# Shaping a minibinder against a Chryseobacterium RepL protein

The target was a plasmid replication protein RepL domain-containing protein from an unclassified Chryseobacterium, possibly represented here by a single domain.

Target sequence: MENKKIYQTETKTIIDHQTGEIIQTEHNQKGFVEKEPDYVKLYLQDIARLNNLPPSASSLMTLIIRSMGYNNLFFAFKPLKEMFCEELKMPMNTLNKQIDNLRKANILLPIPNKRGCYLVDPNLFARGSWNDIKQLRLIIDYNIDGSRNLSSNAPQQLKQLSFGF

Its binding site centred on a nonpolar patch formed by strand residues Leu73, Phe74 and Phe75, loop residue Phe77, and a helix carrying Pro79, Leu80 and Met83. The site also took in a C-terminal region that included Pro155 and Lys159.

The binder was a 72-residue helical protein that began as: DDPDVSIAAQAIAYQAENLPFTDKQLKELAEELFEENPDNLEELLALMRRHFSGPQAERVIRYFRELIRERR

Computed backbone of the complex, before any changes:
Amino acid sequence: MENKKIYQTETKTIIDHQTGEIIQTEHNQKGFVEKEPDYVKLYLQDIARLNNLPPSASSLMTLIIRSMGYNNLFFAFKPLKEMFCEELKMPMNTLNKQIDNLRKANILLPIPNKRGCYLVDPNLFARGSWNDIKQLRLIIDYNIDGSRNLSSNAPQQLKQLSFGF
Amino acid sequence: DDPDVSIAAQAIAYQAENLPFTDKQLKELAEELFEENPDNLEELLALMRRHFSGPQAERVIRYFRELIRERR
């Protein structure tokens, strides 16, 4: 009983910028009722996209994936951005620029008609079951030039997926 | 349910439950939700009650209800 723990959901990911690899640590103890720590999946096919990010955008990205829910949704509302500014020692104008850099890199996909709300690209980062992740991936429009976006129908499609909510 | 309202509630639910906001920040969150969804306030409140859990989330809900009352 005493070794039973509930961990706050957080990324236990260290990015090696020389190799682009993410190191993920999991903890399991036999003989105790211990839940697996929260984690975020990183899919390797697209991992090179991270190499083009400014360091400040990469730092913000780790906070964003820590904060997103099981439906990969992230809302960049002011109190959260203030928390990130304190953690990163970064002015708000700079933080907003880094959010825009993540959008331009197609890591944050804007939700149509909902300012400040994004889908974190599930081809790169995700939580939850593979079946749910496959459905998230199907909502994205994949353009010939490599860009990605969500159509105006995305809010309805996301509502229909019902990720345990 | 309006999909835009449902998405707002879902996007915030994890954040409001799990991140260490101050009380001022929780009030600001409620204000932002109120301002972003002016035509669907009662629907958003119902969705917040369904998706939000924990003491921080309850405070966001309380602040949001106060804003609805003050609209009058």

All structures and binding effects described here were computed, and none was measured in an experiment. Each variant was made from the best design so far and compared with it.

## The first helix and the central patch

The first variant carried Asp4Gly, early in the binder's first helix, where the aspartate had only grazed target Pro112, Asn113, Lys114 and Pro155. Under this mutation, interaction with the target was predicted to be favoured, and Gly4 was kept. Glycine merely brushed Lys114, but binder Asp1 gained a salt bridge to target Lys159 and binder Ile7 reached target Ile111. Removing a charged side chain that did little may have let its neighbours settle better.

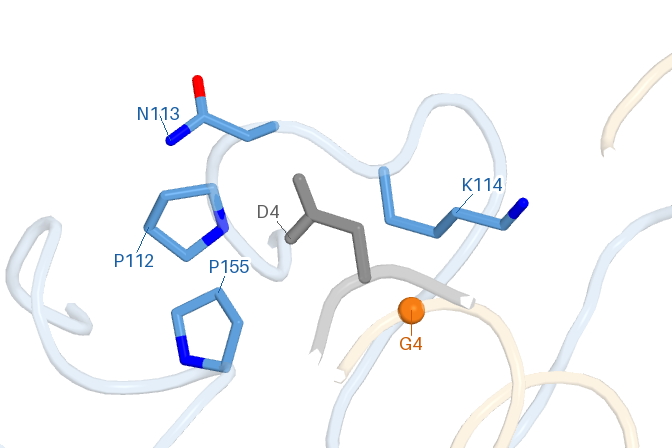
Asp4Gly is shown with the old side chain gray, the new one orange, and target Pro112, Asn113, Lys114 and Pro155 blue. These views use one predicted model apiece and draw its polar contacts as dashes; some don't hold up in repeat predictions, and the text doesn't count them.

Gln10Glu and Ala11Gly came together, farther along that helix. Both original residues had rested on target Leu73, and Gln10 had hydrogen-bonded to target Ser162 and the Tyr70 backbone. The modelled hold on the target was about the same, and neither mutation was kept. Glu10 hydrogen-bonded to target Asn71, Ser162 and the Phe163 backbone, while Gly11 scarcely reached Leu73. New polar contacts may have offset the lost methyl group.

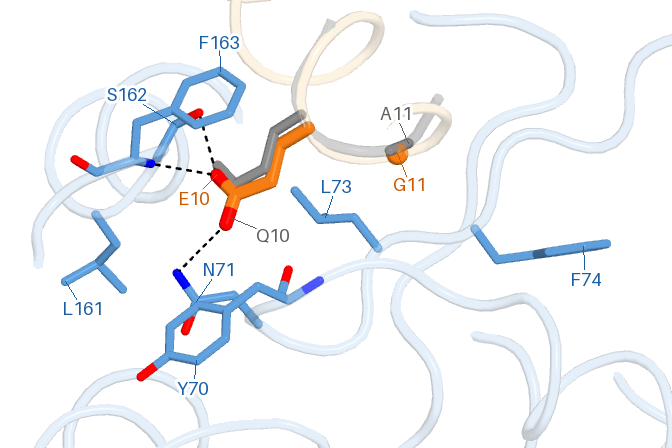
Gln10Glu and Ala11Gly are shown near target Tyr70, Asn71, Leu73, Ser162 and Phe163.

Leu29Glu replaced a leucine in the second helix that had lain against target Phe77. Predicted binding worsened, so Leu29 stayed. The glutamate still touched Phe77 and also reached target Pro79, but the binder shifted on the target. A carboxylate is costly to withdraw from water, which probably made it a poorer partner for these nonpolar rings.

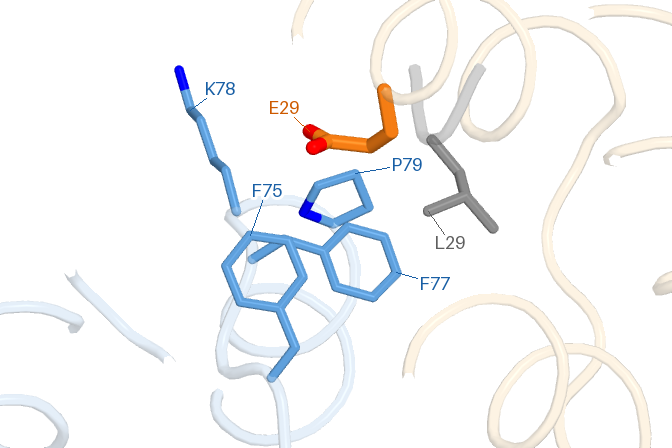
Leu29Glu is shown with target Phe75, Phe77, Lys78 and Pro79.

Another variant paired Gln15Leu with Glu36Asp. Gln15, in the first helix, had hydrogen-bonded to the backbone of target Ser67, while Glu36, in the second, had skimmed target Lys114 and Arg115. Computed affinity stayed roughly level, and the pair was set aside. Leu15 nestled against target Ser67, Phe77 and Leu80, and Asp36 met target Phe75 and formed a salt bridge with Lys114. Binder Leu19 and Pro20, however, left target Met83. The mutations could have been individually neutral or could have cancelled each other.

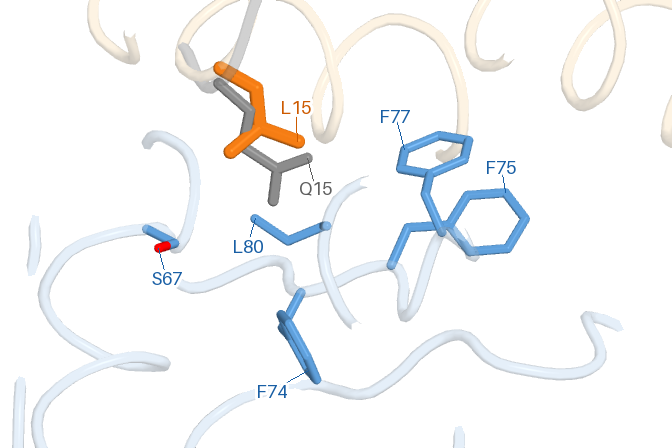
Gln15Leu is shown with target Ser67, Phe74, Phe75, Phe77 and Leu80.

Glu36Asp was then made alone, shortening the acidic side chain beside target Lys114 and Arg115. When the binder carried it, expected affinity rose, and Asp36 was carried forward. It made only glancing contact with target Phe75 and Lys114, without the salt bridge, so the contacts did not explain the gain. The comparison did suggest that Gln15Leu had masked a benefit in the preceding pair.

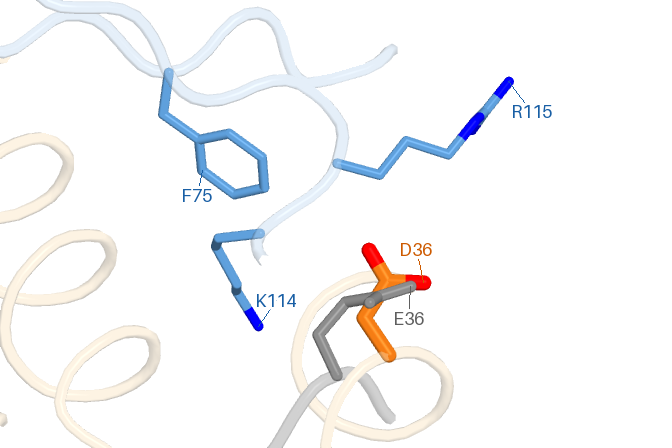
Glu36Asp is shown beside target Phe75, Lys114 and Arg115.

Gln15Ile and Leu29Tyr changed two binder residues that had both leaned on target Phe77. Interaction was predicted to be strongly disfavoured, and both were discarded. The binder could not be placed reliably, leaving no new contacts to interpret. Isoleucine lacks glutamine's amide and tyrosine is bulkier than leucine, so either could have disturbed the fit.

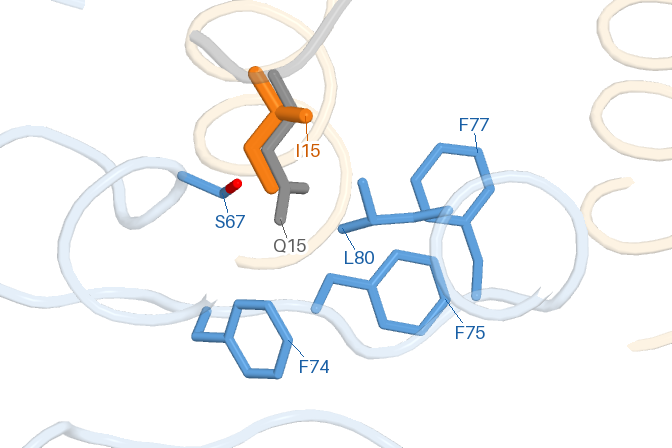
Gln15Ile is shown among target Ser67, Phe74, Phe75, Phe77 and Leu80.

## From the Lys159 edge to the centre

Asp1Ser and Glu28Asp altered two acidic binder residues. Asp1 had formed the salt bridge to target Lys159, and Glu28, in the second helix, had sat near the like charge of target Glu82. The predicted hold became tighter, and both mutations were retained. Ser1 hydrogen-bonded to Lys159, and binder Ile7 gained contact with target Cys117. Asp28 remained close to Glu82, so there was no clear relief of repulsion, and neither mutation could be credited alone.

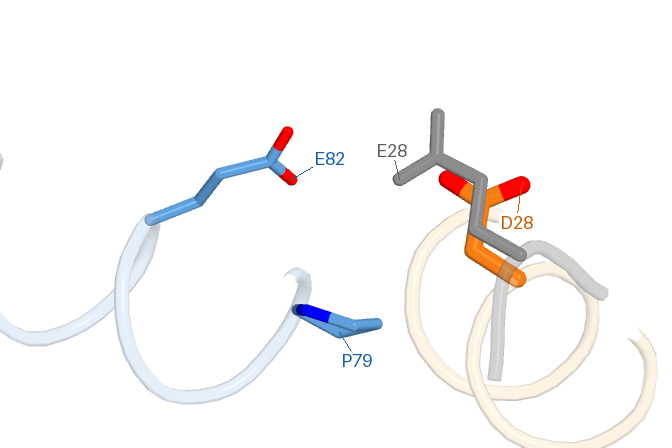
Glu28Asp is shown with target Pro79 and Glu82.

Gln15Leu was next tested by itself. In the best design so far, Gln15 had touched target Ser67 and Phe77 and hydrogen-bonded to the Ser67 backbone. Modelled binding worsened greatly, and the glutamine stayed. No dependable bound arrangement emerged. The loss of side-chain hydrogen bonding was a plausible cause, although it did not explain why leucine had been better tolerated in the earlier pair.

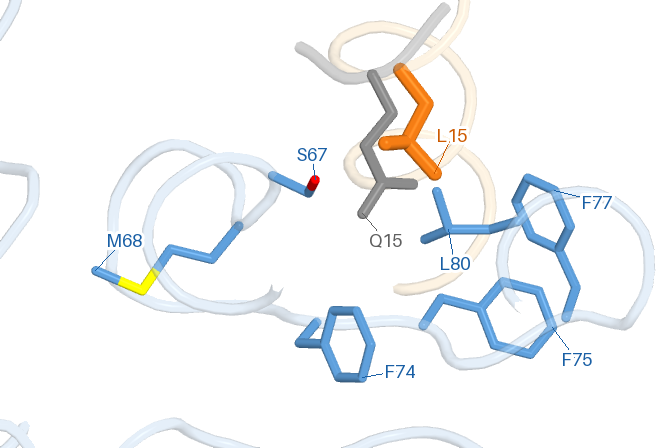
Gln15Leu is shown near target Ser67, Met68, Phe75 and Phe77.

Pro3Arg changed the start of the first helix, where proline had sat against target Pro155 and Lys159. Computed affinity fell steeply relative to the best design so far, and Pro3 remained. The variant's position on the target was uncertain. A compact ring suited to starting a helix may have fitted better than a long, flexible side chain, whose positive charge could also have repelled Lys159.

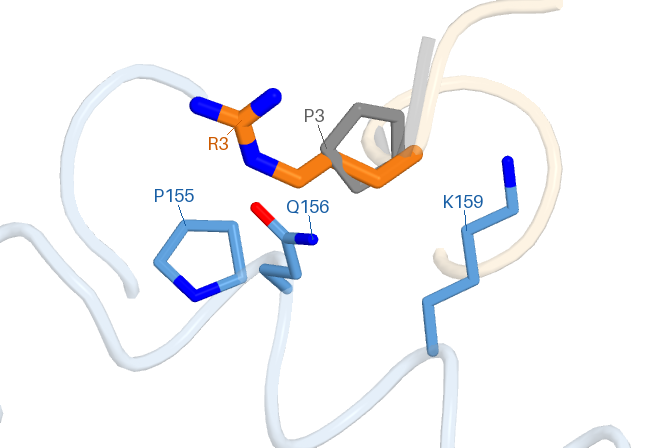
Pro3Arg is shown with target Pro155, Gln156 and Lys159.

Ser6Val was combined with Ile61Ala. Ser6, in the first helix, had touched target Lys159 and Phe165 and hydrogen-bonded to the latter's backbone, whereas Ile61, in the fourth, had made no lasting target contact. With this pair, expected affinity rose greatly, and both were kept. Val6 lay against target Lys159 and Phe163. Binder Ala9 and Gln10 also met Phe163, with Gln10 hydrogen-bonding to its backbone. Valine may have helped form a nonpolar seat for that ring. Ala61 remained outside the interface, but an indirect contribution could not be excluded.

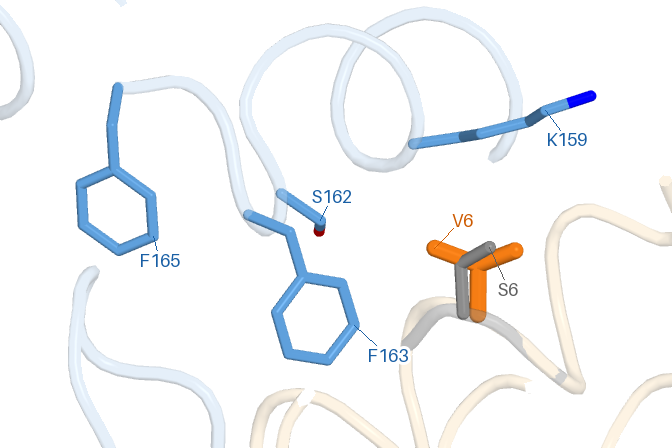
Ser6Val is shown with target Lys159, Ser162, Phe163 and Phe165.

## Around the target's Lys78 and Met83

Glu32Asp shortened a residue in the second helix that had lain along target Phe77 and hydrogen-bonded to the Lys78 backbone. Under this mutation, the modelled interaction was strongly disfavoured, and Glu32 stayed. Asp32 made no persistent target contact. Because the charge was unchanged, the likely problem was reach: aspartate is one methylene group shorter.

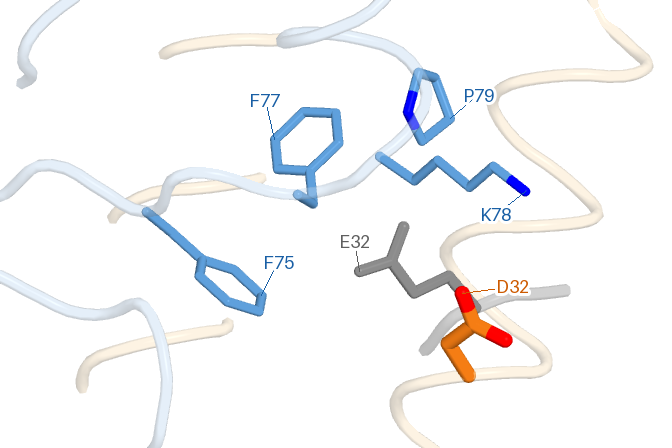
Glu32Asp is shown with target Phe75, Phe77, Lys78 and Pro79.

Leu19Phe enlarged a residue in the loop after the first helix, where leucine had touched target Ser67 and Met83. The predicted hold became much looser, and the mutation was dropped. Phe19 kept those partners and added target Arg66, but binder Ala9 lost target Phe163 and binder Gln10 lost its hydrogen bond to that residue. The larger ring may have nudged the first helix out of position, trading a local gain for distant losses.

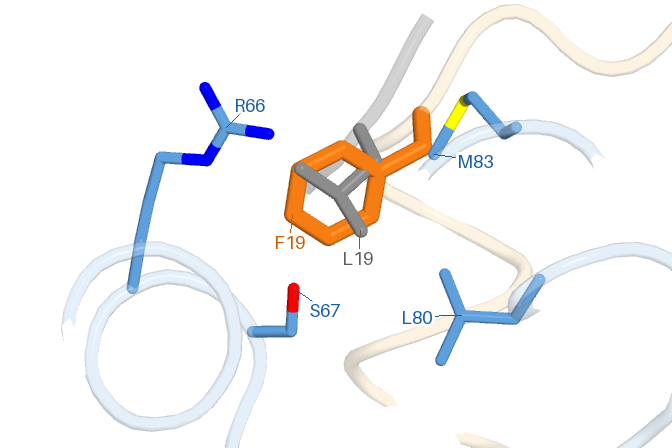
Leu19Phe is shown beside target Arg66, Ser67, Leu80 and Met83.

Glu32Lys reversed the charge of the residue that had contacted target Phe77 and the Lys78 backbone. Computed binding worsened sharply, and Glu32 was again retained. Like aspartate, lysine found no stable partner on the target. It had ample length but could not accept a backbone hydrogen bond, so the two variants together suggested a need for both reach and an acceptor.

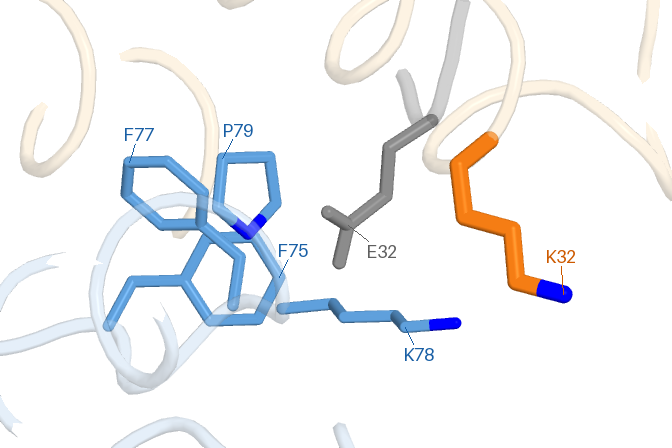
Glu32Lys is shown near target Phe75, Phe77, Lys78 and Pro79.

## Along the binding face of the first helix

Pro3Leu was paired with Gln15Ile. Pro3 had rested on target Pro155, Gln156 and Lys159, while Gln15 had by now come to touch target Met68, Phe74 and Phe77 and to hydrogen-bond with the Phe75 backbone. Predicted affinity fell far below that of the best design so far, and neither mutation was kept. No trustworthy complex was obtained. Losing either the proline ring or the glutamine amide could have been responsible, in keeping with earlier variants at both positions.

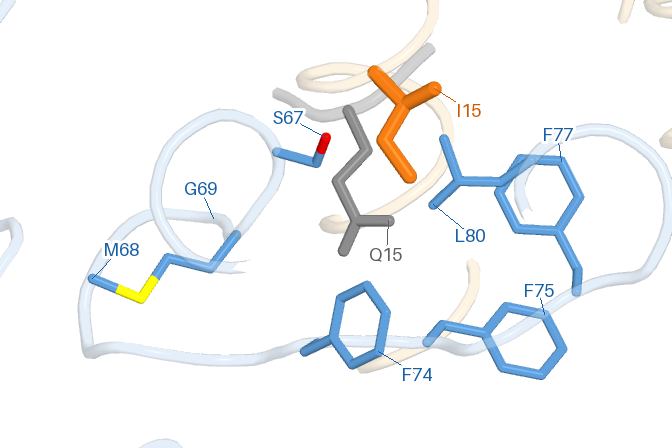
Gln15Ile is shown with target Met68, Phe74, Phe75 and Phe77.

Gln10Leu accompanied Leu19Thr. Gln10 had contacted target Leu73, Ser162 and Phe163, hydrogen-bonding to the Phe163 backbone, and Leu19 had spanned target Ser67 and Met83. When the binder carried both mutations, expected affinity dropped greatly, and they were discarded. Leu10 still touched Leu73 and Phe163 but lacked the hydrogen bond, and Thr19 reached only Met83. Either loss could have mattered.

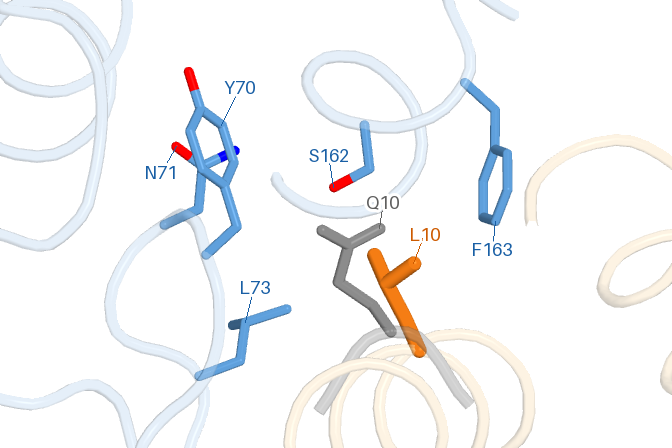
Gln10Leu is shown with target Tyr70, Asn71, Leu73, Ser162 and Phe163.

Gln15Pro was made with Leu47Met. Gln15 had supplied the hydrogen bond to the target's Phe75 backbone, and Leu47, in the third helix, had leaned on target Phe163. Interaction was predicted to be heavily disfavoured, and the pair was not adopted. The binding geometry could not be established. Proline lacks glutamine's side-chain amide and tends to disrupt a helix beyond its first turn, making it a plausible cause, although its effect was not separated from that of Met47.

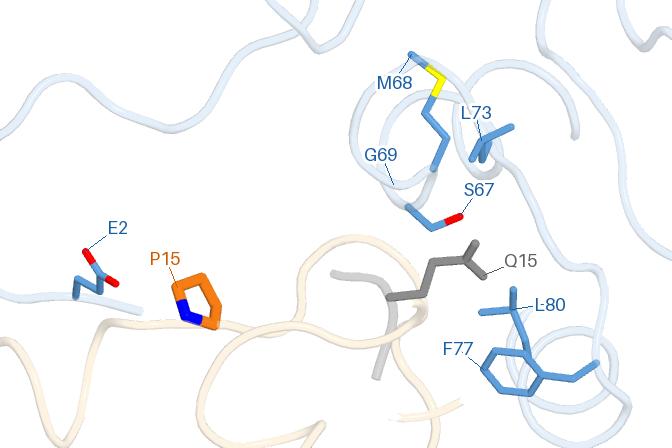
Gln15Pro is shown overlaid on the earlier design's pose, with target Ser67, Met68, Leu73, Phe77 and Leu80.

## The whole interface

The best design overall carried Asp1Ser, Asp4Gly, Ser6Val, Glu28Asp, Glu36Asp and Ile61Ala. It was predicted to bind far better than the starting design, and its interface was modelled with confidence.

Final sequence: SDPGVVIAAQAIAYQAENLPFTDKQLKDLAEELFEDNPDNLEELLALMRRHFSGPQAERVARYFRELIRERR

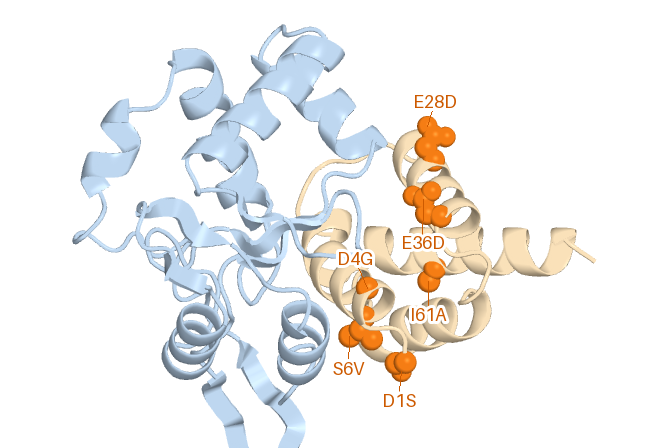
The final complex is shown with the target pale blue, the binder pale orange, and side chains that differ from the start as orange spheres.

The predictions favoured a largely nonpolar binding face. Binder Pro3 and Ile7 covered target Pro155, and binder Ile7, Ala11 and Ile12 covered the target strand from Leu73 to Phe75. Binder Val6, Ala9, Leu47 and His51 gathered around target Phe163, while binder Leu19, Phe21 and Leu29 met the patch formed by target Phe77, Leu80 and Met83.

They also favoured polar side chains long enough to reach the target's backbone: Gln10 to Phe163, Gln15 to Phe75, and Glu32 to Lys78. Binder Tyr14, which was never varied, added hydrogen bonds to target Asp38 and Arg127. At the margins, glycine suited binder position 4 and aspartate position 36.

The binder changes to avoid, according to the predictions, were arginine at position 3, a nonpolar replacement at 15, a bulky aromatic ring at 19, an acid at 29, and a shorter or positively charged side chain at 32.